# Nanobody replacements against a peptidase inhibitor I78 family protein

The target is a peptidase inhibitor I78 family protein from Stenotrophomonas.

Target sequence: MTACATPPPGNGNTPPLAAPAEAGDYNCEKADLSEYKGQQSSPELLEQARRKANARHVRVVKPGMAVTMDYRIDRLTVMLDESGRIDSISCG

Starting nanobody, numbered sequentially along the chain: EVQLVESGGGLVQAGESLRLSCAASGSVTSDYDMGWYRQPPGKQREGVAAIYSSGRILYAESVKGRFAISKANAKNTVYLQMNSLRPEDTAVYYCKVTQNGINYWGQGTQVTVSS

Here is the predicted structure of the unmutated complex.
């Protein structure tokens, strides 16, 4: 099991009830991402999702990967199944 | 559209256990993800445990082996069993439900662990 090979930890120091100053204009908490569940992941699809959600970063979690449990309103977390399809996608 | 109610918090001594509950109501489908987050005094909200619709379960490293998340699908309720509590577990605990990529948050329940 690898340690989380994550993007750098962001600046998500503020509670999600208010937009954190460190997140700038990125806040992905209100995005409807229902169209992505079940699709085969690809760099192109993930970039599209990032833009639609107004996220700064995308974190991709494959089966068996360790995941940090920090919460960030500027990051999409995309959980993949064993076949590489999107099992879960949400802000955090 | 989705309402969450946390319960089960309280004041306990170090080494004791608590069980938190989070009941979801409203327009809840069968494919939601649910998790517990906490906000210690003066600190940022952090993830504690999550259970995904696929059955995948994640824990923060600081709680592995002490906390257990479980789900009662018939009641749309998620539980967090917290054993071997430590003073550093003191926080407001929040339930989060994610459905269609949208996060819904509860109002929080206070857990205080005295030494």
């Amino acid at each position: 099991m690898t340690a989380c090979a994550t993007p750098p930890p962001g600046n998500g120091n503020t509670p999600p009830l208010a937009a954190p100053a460190e997140a700038g204009d990125y806040n992905c908490e209100k995005a409807d991402l229902s169209e992505y569940k079940g699709q085969q992941s690809s760099p192109e699809l993930l970039e599209q999702a990032r833009r639609k959600a107004n996220a700064r970063h995308v974190r991709v979690v494959k089966p068996g990967m360790a995941v940090t449990m920090d919460y960030r309103i500027d990051r999409l977390t995309v959980m993949l199944d064993e076949s590489g399809r999107i099992d879960s996608i949400s802000c955090g | 559209e989705v309402q969450l109610v946390e319960s089960g918090g309280g004041l306990v001594q170090a080494g004791e256990s608590l069980r938190l509950s989070c009941a979801a109501s409203g327009s809840v489908t069968s494919d939601y993800d649910m998790g517990w987050y906490r906000q210690p005094p003066g600190k940022q909200r952090e993830g504690v445990a999550a259970i995904y619709s696929s059955g995948r379960i994640l824990y923060a490293e600081s709680v592995k082996g002490r906390f257990a998340i479980s789900k009662a699908n018939a009641k749309n309720t998620v539980y967090l069993q917290m054993n071997s509590l430590r003073p550093e577990d003191t926080a407001v605990y929040y339930c989060k439900v994610t459905q269609n990529g949208i996060n819904y948050w509860g109002q929080g329940t206070q857990v205080t662990v005295s030494s």

None of these binders has been made or assayed, so all structures and effects on binding are predictions.

## S54H, R56I and N100L

The candidate carrying S54H, R56I and N100L is expected to reduce affinity. In the starting design, binder Ser54 hydrogen-bonds to target Asp87, and Arg56 rests against target Met79. Binder Asn100 lies against target Ser34 and shares a backbone hydrogen bond with Leu33. The candidate cannot be placed reliably on the target, so its contacts are unknown. The starting design remains the template.

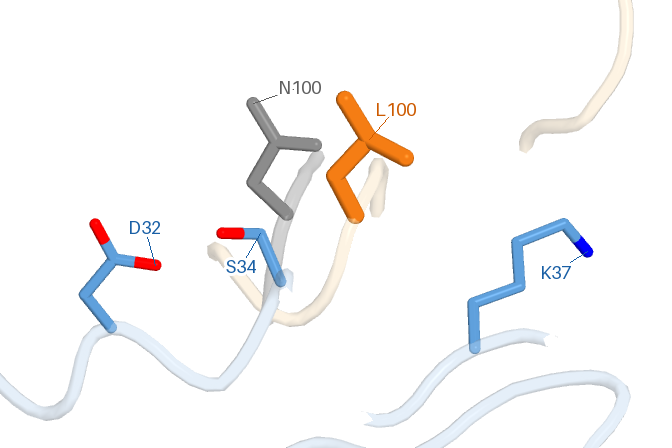
N100L near target Asp32, Ser34 and Lys37, with the old side chain gray, the new one orange and target residues blue. Each close-up shows one of several predicted models, with close polar atoms joined by dashes; the text follows the consensus of the predictions, so the two can differ.

## V28I, Y32N and T98S

Together, V28I, Y32N and T98S are expected to enhance affinity. Binder positions 28 and 32, in CDR1, make no lasting contact with the target before or after. In CDR3, Thr98 sits against target Ser90, which the smaller serine only grazes. These contacts do not explain the gain. The candidate becomes the template.

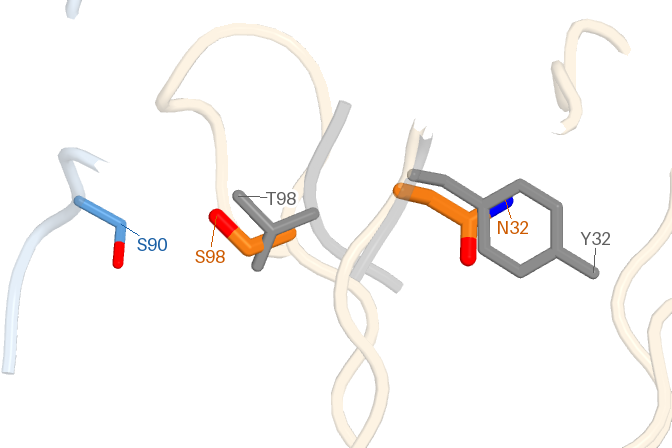
T98S and Y32N, shown with target Ser90.

## T29S, S98Q and I102V

With T29S, S98Q and I102V, affinity is expected to fall. Binder position 29 stays clear of the target, while Gln98 restores close contact with target Ser90 and binder Leu58 gains contact with Met69. However, where binder Ile102 nestles against target Lys30 and Asp32, the shorter valine only skims the loop from Glu29 to Asp32. That looser fit may outweigh the gains. The template is unchanged.

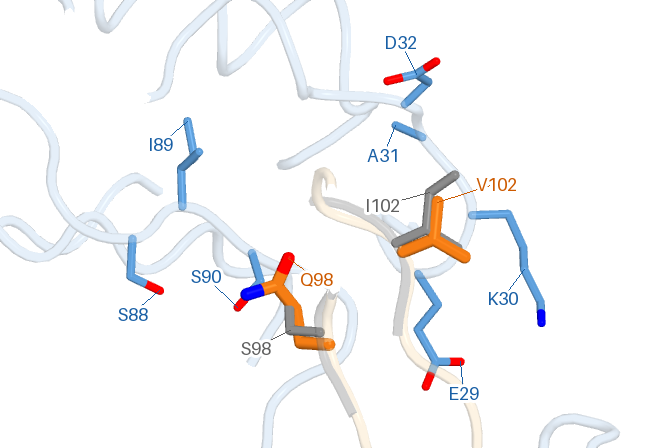
I102V and S98Q, with target Glu29 to Asp32 and Ser88 to Ser90.

## S98N and N103S

The pair S98N and N103S is expected to enhance affinity. Binder Asn98 lies snugly against target Ser90, and its amide reaches the backbone of Ile89 to form a hydrogen bond. Binder Ser103 gives up the asparagine's hydrogen bonds to target Tyr71 and the Cys91 backbone, but keeps the backbone bond with Glu29 and now rests against that residue.

Elsewhere, binder Lys96 picks up the Cys91 backbone, Asp31 gains a backbone hydrogen bond to target Lys37, and Ile102 adds contact with Ala31. Binder Ser53 and Ser54 lose their bonds to target Lys37 and Asp87, respectively. CDR3 seems to fit better overall, though neither replacement can be credited alone. Both are carried into the new template.

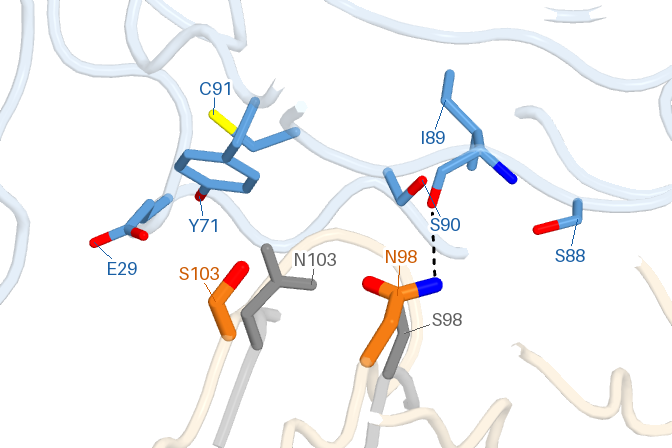
N103S and S98N, with target Glu29, Tyr71 and Ser88 to Cys91.

## R56S, N98R and I102M

A large reduction in affinity is expected from R56S, N98R and I102M, and no dependable binding geometry emerges. In the template, binder Arg56 lies along target Met79, hydrogen-bonds to the Leu80 backbone and forms a salt bridge with Asp87. Serine has neither the reach nor the charge for this. Arginine at 98 may be too long to bond to target Ile89, and methionine may fit the Lys30 to Asp32 loop less well than Ile102. The template stays.

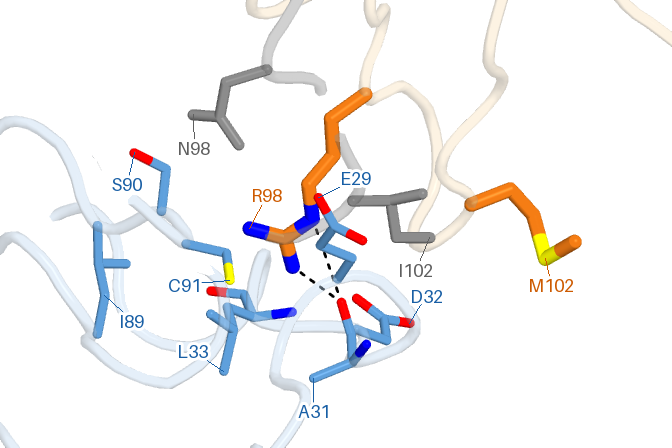
N98R and I102M, with target Glu29, Ala31 to Leu33 and Ile89 to Cys91.

## D31S, R56H and K96L

Combining D31S, R56H and K96L is expected to reduce affinity sharply. Binder Ser31 loses both the aspartate's salt bridge and its backbone bond to target Lys37. His56 merely brushes target Met79, with no link to Leu80 or Asp87. Leu96 has no amino group to offer the target's Cys91 backbone and only grazes Tyr71. Binder Ala60 also leaves target Met69. Each replacement removes a charged group that had a partner, which plausibly explains the loss. None is kept.

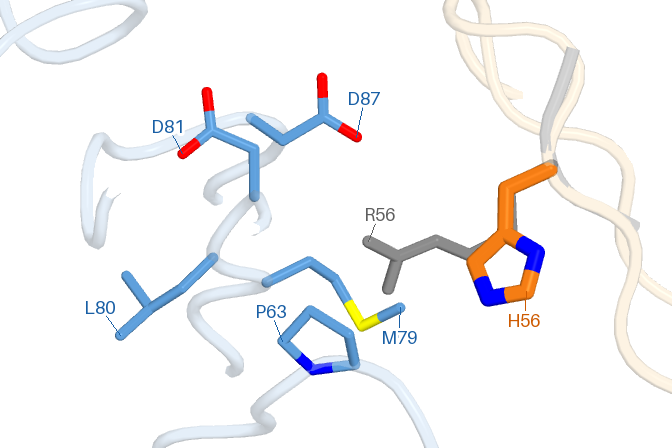
R56H among target Pro63, Met79, Leu80, Asp81 and Asp87.

## Y52H, S54N and N100D

For Y52H, S54N and N100D, the expected outcome is much lower affinity. Binder His52 keeps the tyrosine's contact with target Met79 but trades Ser88 for a hydrogen bond to Asp87. Asn54 loses the serine's faint contact with Asp87. Asp100 only skims target Leu33, Ser34 and Lys37, without the asparagine's hydrogen bonds to Leu33 and Lys37, so an opposite charge near lysine does not ensure a salt bridge.

The binder also shifts. Its Gly101 gains a backbone bond with target Leu33, but Asp31 loses its backbone bond to Lys37, and Arg56 leaves Met79 and Leu80 for the Met65 backbone. The template is retained.

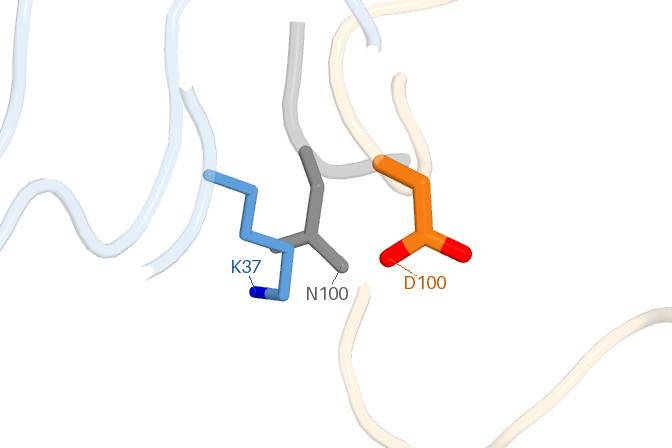
N100D beside target Lys37, with the old binder superimposed on the new pose.

## L58A and I102E

L58A with I102E is expected to reduce affinity substantially. The binder moves, and Ala58 grazes target Val67 and Met69 where leucine grazed Met79. Binder Glu102 forms a backbone hydrogen bond with target Ala31 but loses the isoleucine's close fit along Lys30 to Asp32. A carboxylate may be unwelcome beside the target's acidic Glu29 and Asp32. The template stands.

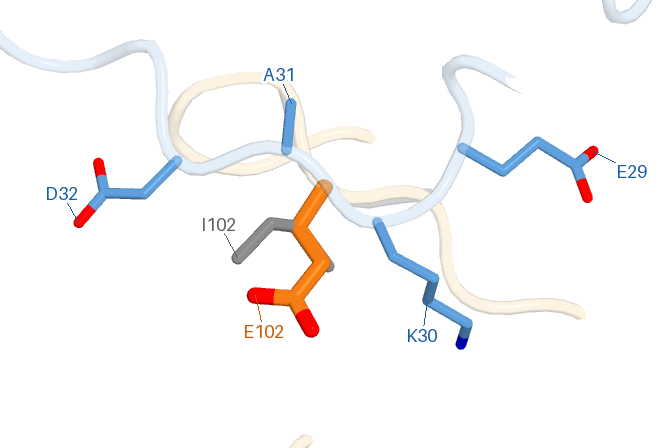
I102E beside target Glu29, Lys30, Ala31 and Asp32.

## L58V and G101L

Affinity is expected to drop steeply with L58V and G101L, and the candidate has no convincing placement. In the template, binder Leu58 has only marginal contact with target Met79, whereas Gly101 shares a backbone hydrogen bond with target Ile89. Glycine lets backbones approach closely, so a leucine here may obstruct the pairing, although valine could also contribute. Neither replacement is adopted.

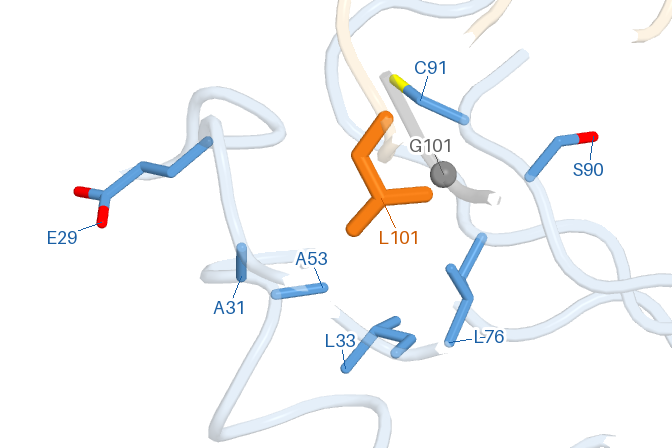
G101L with target Glu29, Ala31, Leu33, Ala53, Leu76, Ser90 and Cys91.

## N98W, G101Y and S103Y

Introducing N98W, G101Y and S103Y is expected to reduce affinity greatly. No trustworthy complex is predicted. In the template, binder Asn98 and Gly101 bond to the backbone of target Ile89, and Ser103 to that of Glu29. Aromatic rings probably crowd a CDR3 that lies this close to the target. The template keeps its small residues.

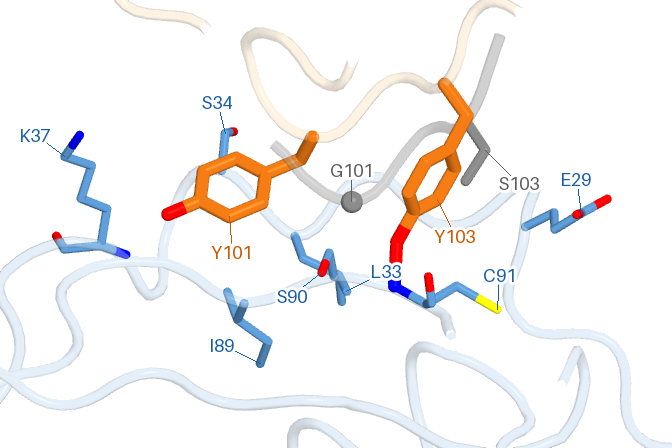
G101Y and S103Y, with target Glu29, Leu33, Ser34, Lys37 and Ile89 to Cys91.

## R56S and G101E

A severe loss of affinity is expected for R56S and G101E, which leave the binding geometry unresolved. Serine removes the binder side chain that spans target Met79, Leu80 and Asp87. Glutamate adds bulk and charge where binder Gly101 meets the target's Ile89 backbone. Either change could be responsible, and the template is unaltered.

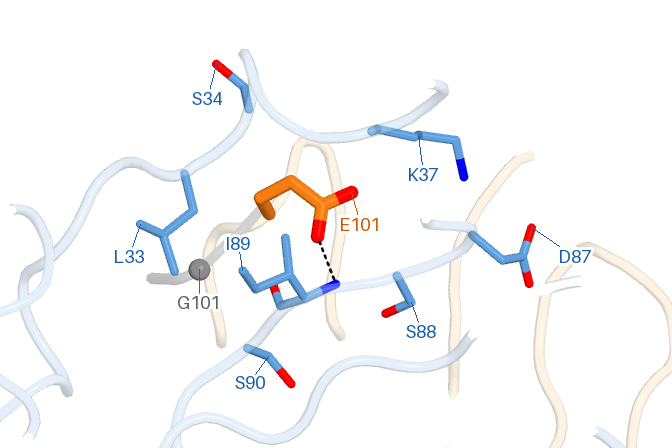
G101E with target Leu33, Ser34, Lys37 and Asp87 to Ser90.

## G101Y and S103K

The replacements G101Y and S103K are expected to lower affinity markedly, again without a credible placement. A lysine at binder position 103 could in principle pair with target Glu29, but no benefit appears alongside Tyr101. Large side chains may prevent the backbone bonds that Gly101 and Ser103 make with target Ile89 and Glu29. The template carries on.

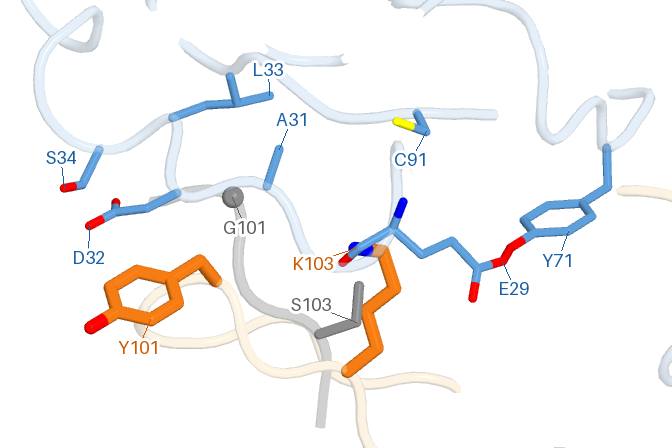
G101Y and S103K, with target Glu29, Ala31 to Ser34, Tyr71 and Cys91.

## Y52W, S54I and N100D

Y52W, S54I and N100D together are expected to reduce affinity by a wide margin. Binder Trp52 holds target Met79 but loses Ser88, and Ile54, like serine, only brushes Asp87. Asp100 again lacks the asparagine's hydrogen bonds to target Leu33 and Lys37.

As the binder shifts, its Ser53 bonds to target Asp87, Asp31 loses its backbone bond to Lys37, and Arg56 exchanges Met79 and Leu80 for Met65. The resemblance to the earlier N100D candidate points to that shared replacement, but both candidates also change Tyr52 and Ser54. The template is kept.

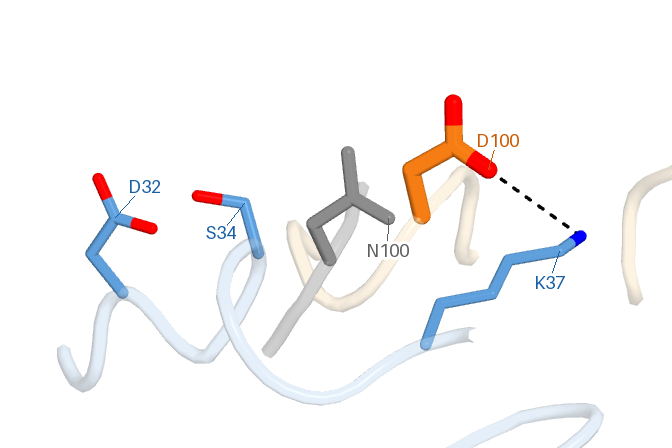
N100D near target Asp32, Ser34 and Lys37.

## L58M, I102K and S103N

Much weaker affinity is expected with L58M, I102K and S103N. Binder Met58 makes fuller contact than leucine, against target Val67 and Met79, but Lys102 loses the target's Lys30 to Asp32 loop altogether. Asn103 leaves target Glu29 for the Cys91 backbone, which binder Lys96 releases.

The binder changes position, and its Ser53 and Ser54 regain target Lys37 and Asp87. Meanwhile, Asp31 loses its backbone bond to Lys37, and Asn100 switches backbone partners from Leu33 to Ser34. The CDR2 gains apparently cannot offset the disruption of CDR3, and the template remains.

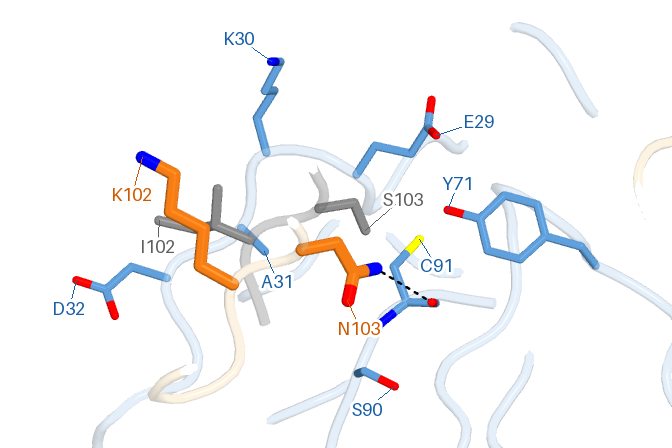
S103N and I102K, with target Glu29 to Asp32, Tyr71, Ser90 and Cys91.

## I102K and S103N

On their own, I102K and S103N are expected to reduce affinity, though less severely. Binder Lys102 again has no stable target contact, and Asn103 bonds to the target's Cys91 backbone in place of Lys96. Binder Asp31 loses its salt bridge with target Lys37, and Asn98 its contact with Ser90. The preceding candidate differs only by L58M, so methionine appears to deepen the loss in this background despite its added contact. The template is not replaced.

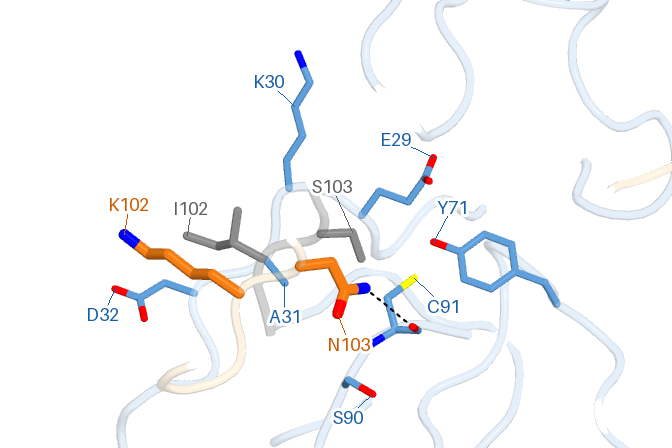
S103N and I102K with Leu58 retained, near target Glu29 to Asp32, Tyr71, Ser90 and Cys91.

## N100A and I102L

Pairing N100A with I102L is expected to reduce affinity. Binder Ala100 keeps the backbone bond with target Leu33 and the contact with Ser34, but has no amide to hydrogen-bond to Lys37. Leu102 covers the same target residues as isoleucine, Lys30 to Asp32. Binder Arg56 also loses its bond to the target's Leu80 backbone. The missing hydrogen bonds are a likely cause, though a subtler misfit of leucine remains possible. The template holds.

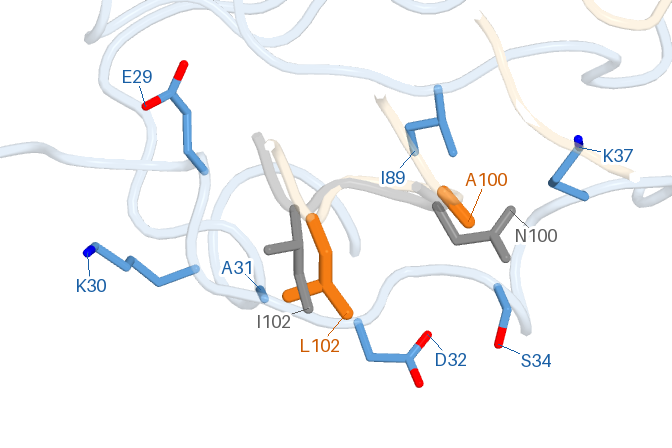
N100A and I102L, with target Glu29 to Asp32, Ser34, Lys37 and Ile89.

## What the predictions favor

The best design carries V28I, Y32N, T98N (by way of serine) and N103S. It is expected to have much higher affinity than the starting nanobody, although its predicted interface is only moderately certain.

Final sequence: EVQLVESGGGLVQAGESLRLSCAASGSITSDNDMGWYRQPPGKQREGVAAIYSSGRILYAESVKGRFAISKANAKNTVYLQMNSLRPEDTAVYYCKVNQNGISYWGQGTQVTVSS

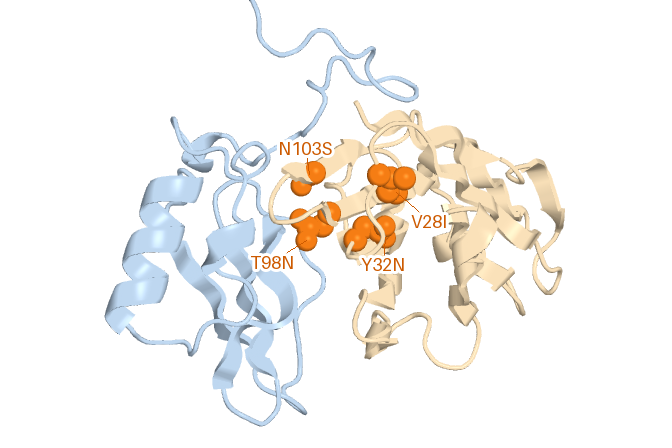
The final complex, with the target pale blue, the binder pale orange and side chains that differ from the start as orange spheres.

The predictions favor a CDR3 that lies close to the target's backbone. That means glycine at binder position 101, paired with target Ile89, and a small serine at 103 against Glu29. Asparagine suits position 98, bonding to Ile89, and position 100, linking Leu33 and Lys37. Isoleucine at 102 supplies a nonpolar surface along target Lys30 to Asp32.

Around this core, the predictions favor charged side chains with defined partners: binder Asp31 with target Lys37, Arg56 with Asp87 and the Leu80 backbone, and Lys96 with the Cys91 backbone. Binder Tyr52 covers target Met79 and Ser88, and Asp33 hydrogen-bonds to Ser88. In the framework, which was never varied, Tyr37 and Trp105 meet target Tyr71, Trp105 also bonds to Glu29, and Gly47 and Ala60 meet Met69.

The changes to avoid are bulky residues at binder positions 98, 101 and 103, a charge at 102, and the loss of Arg56, Asn100 or Leu58. Since every candidate combines replacements, these preferences for individual positions remain inferences.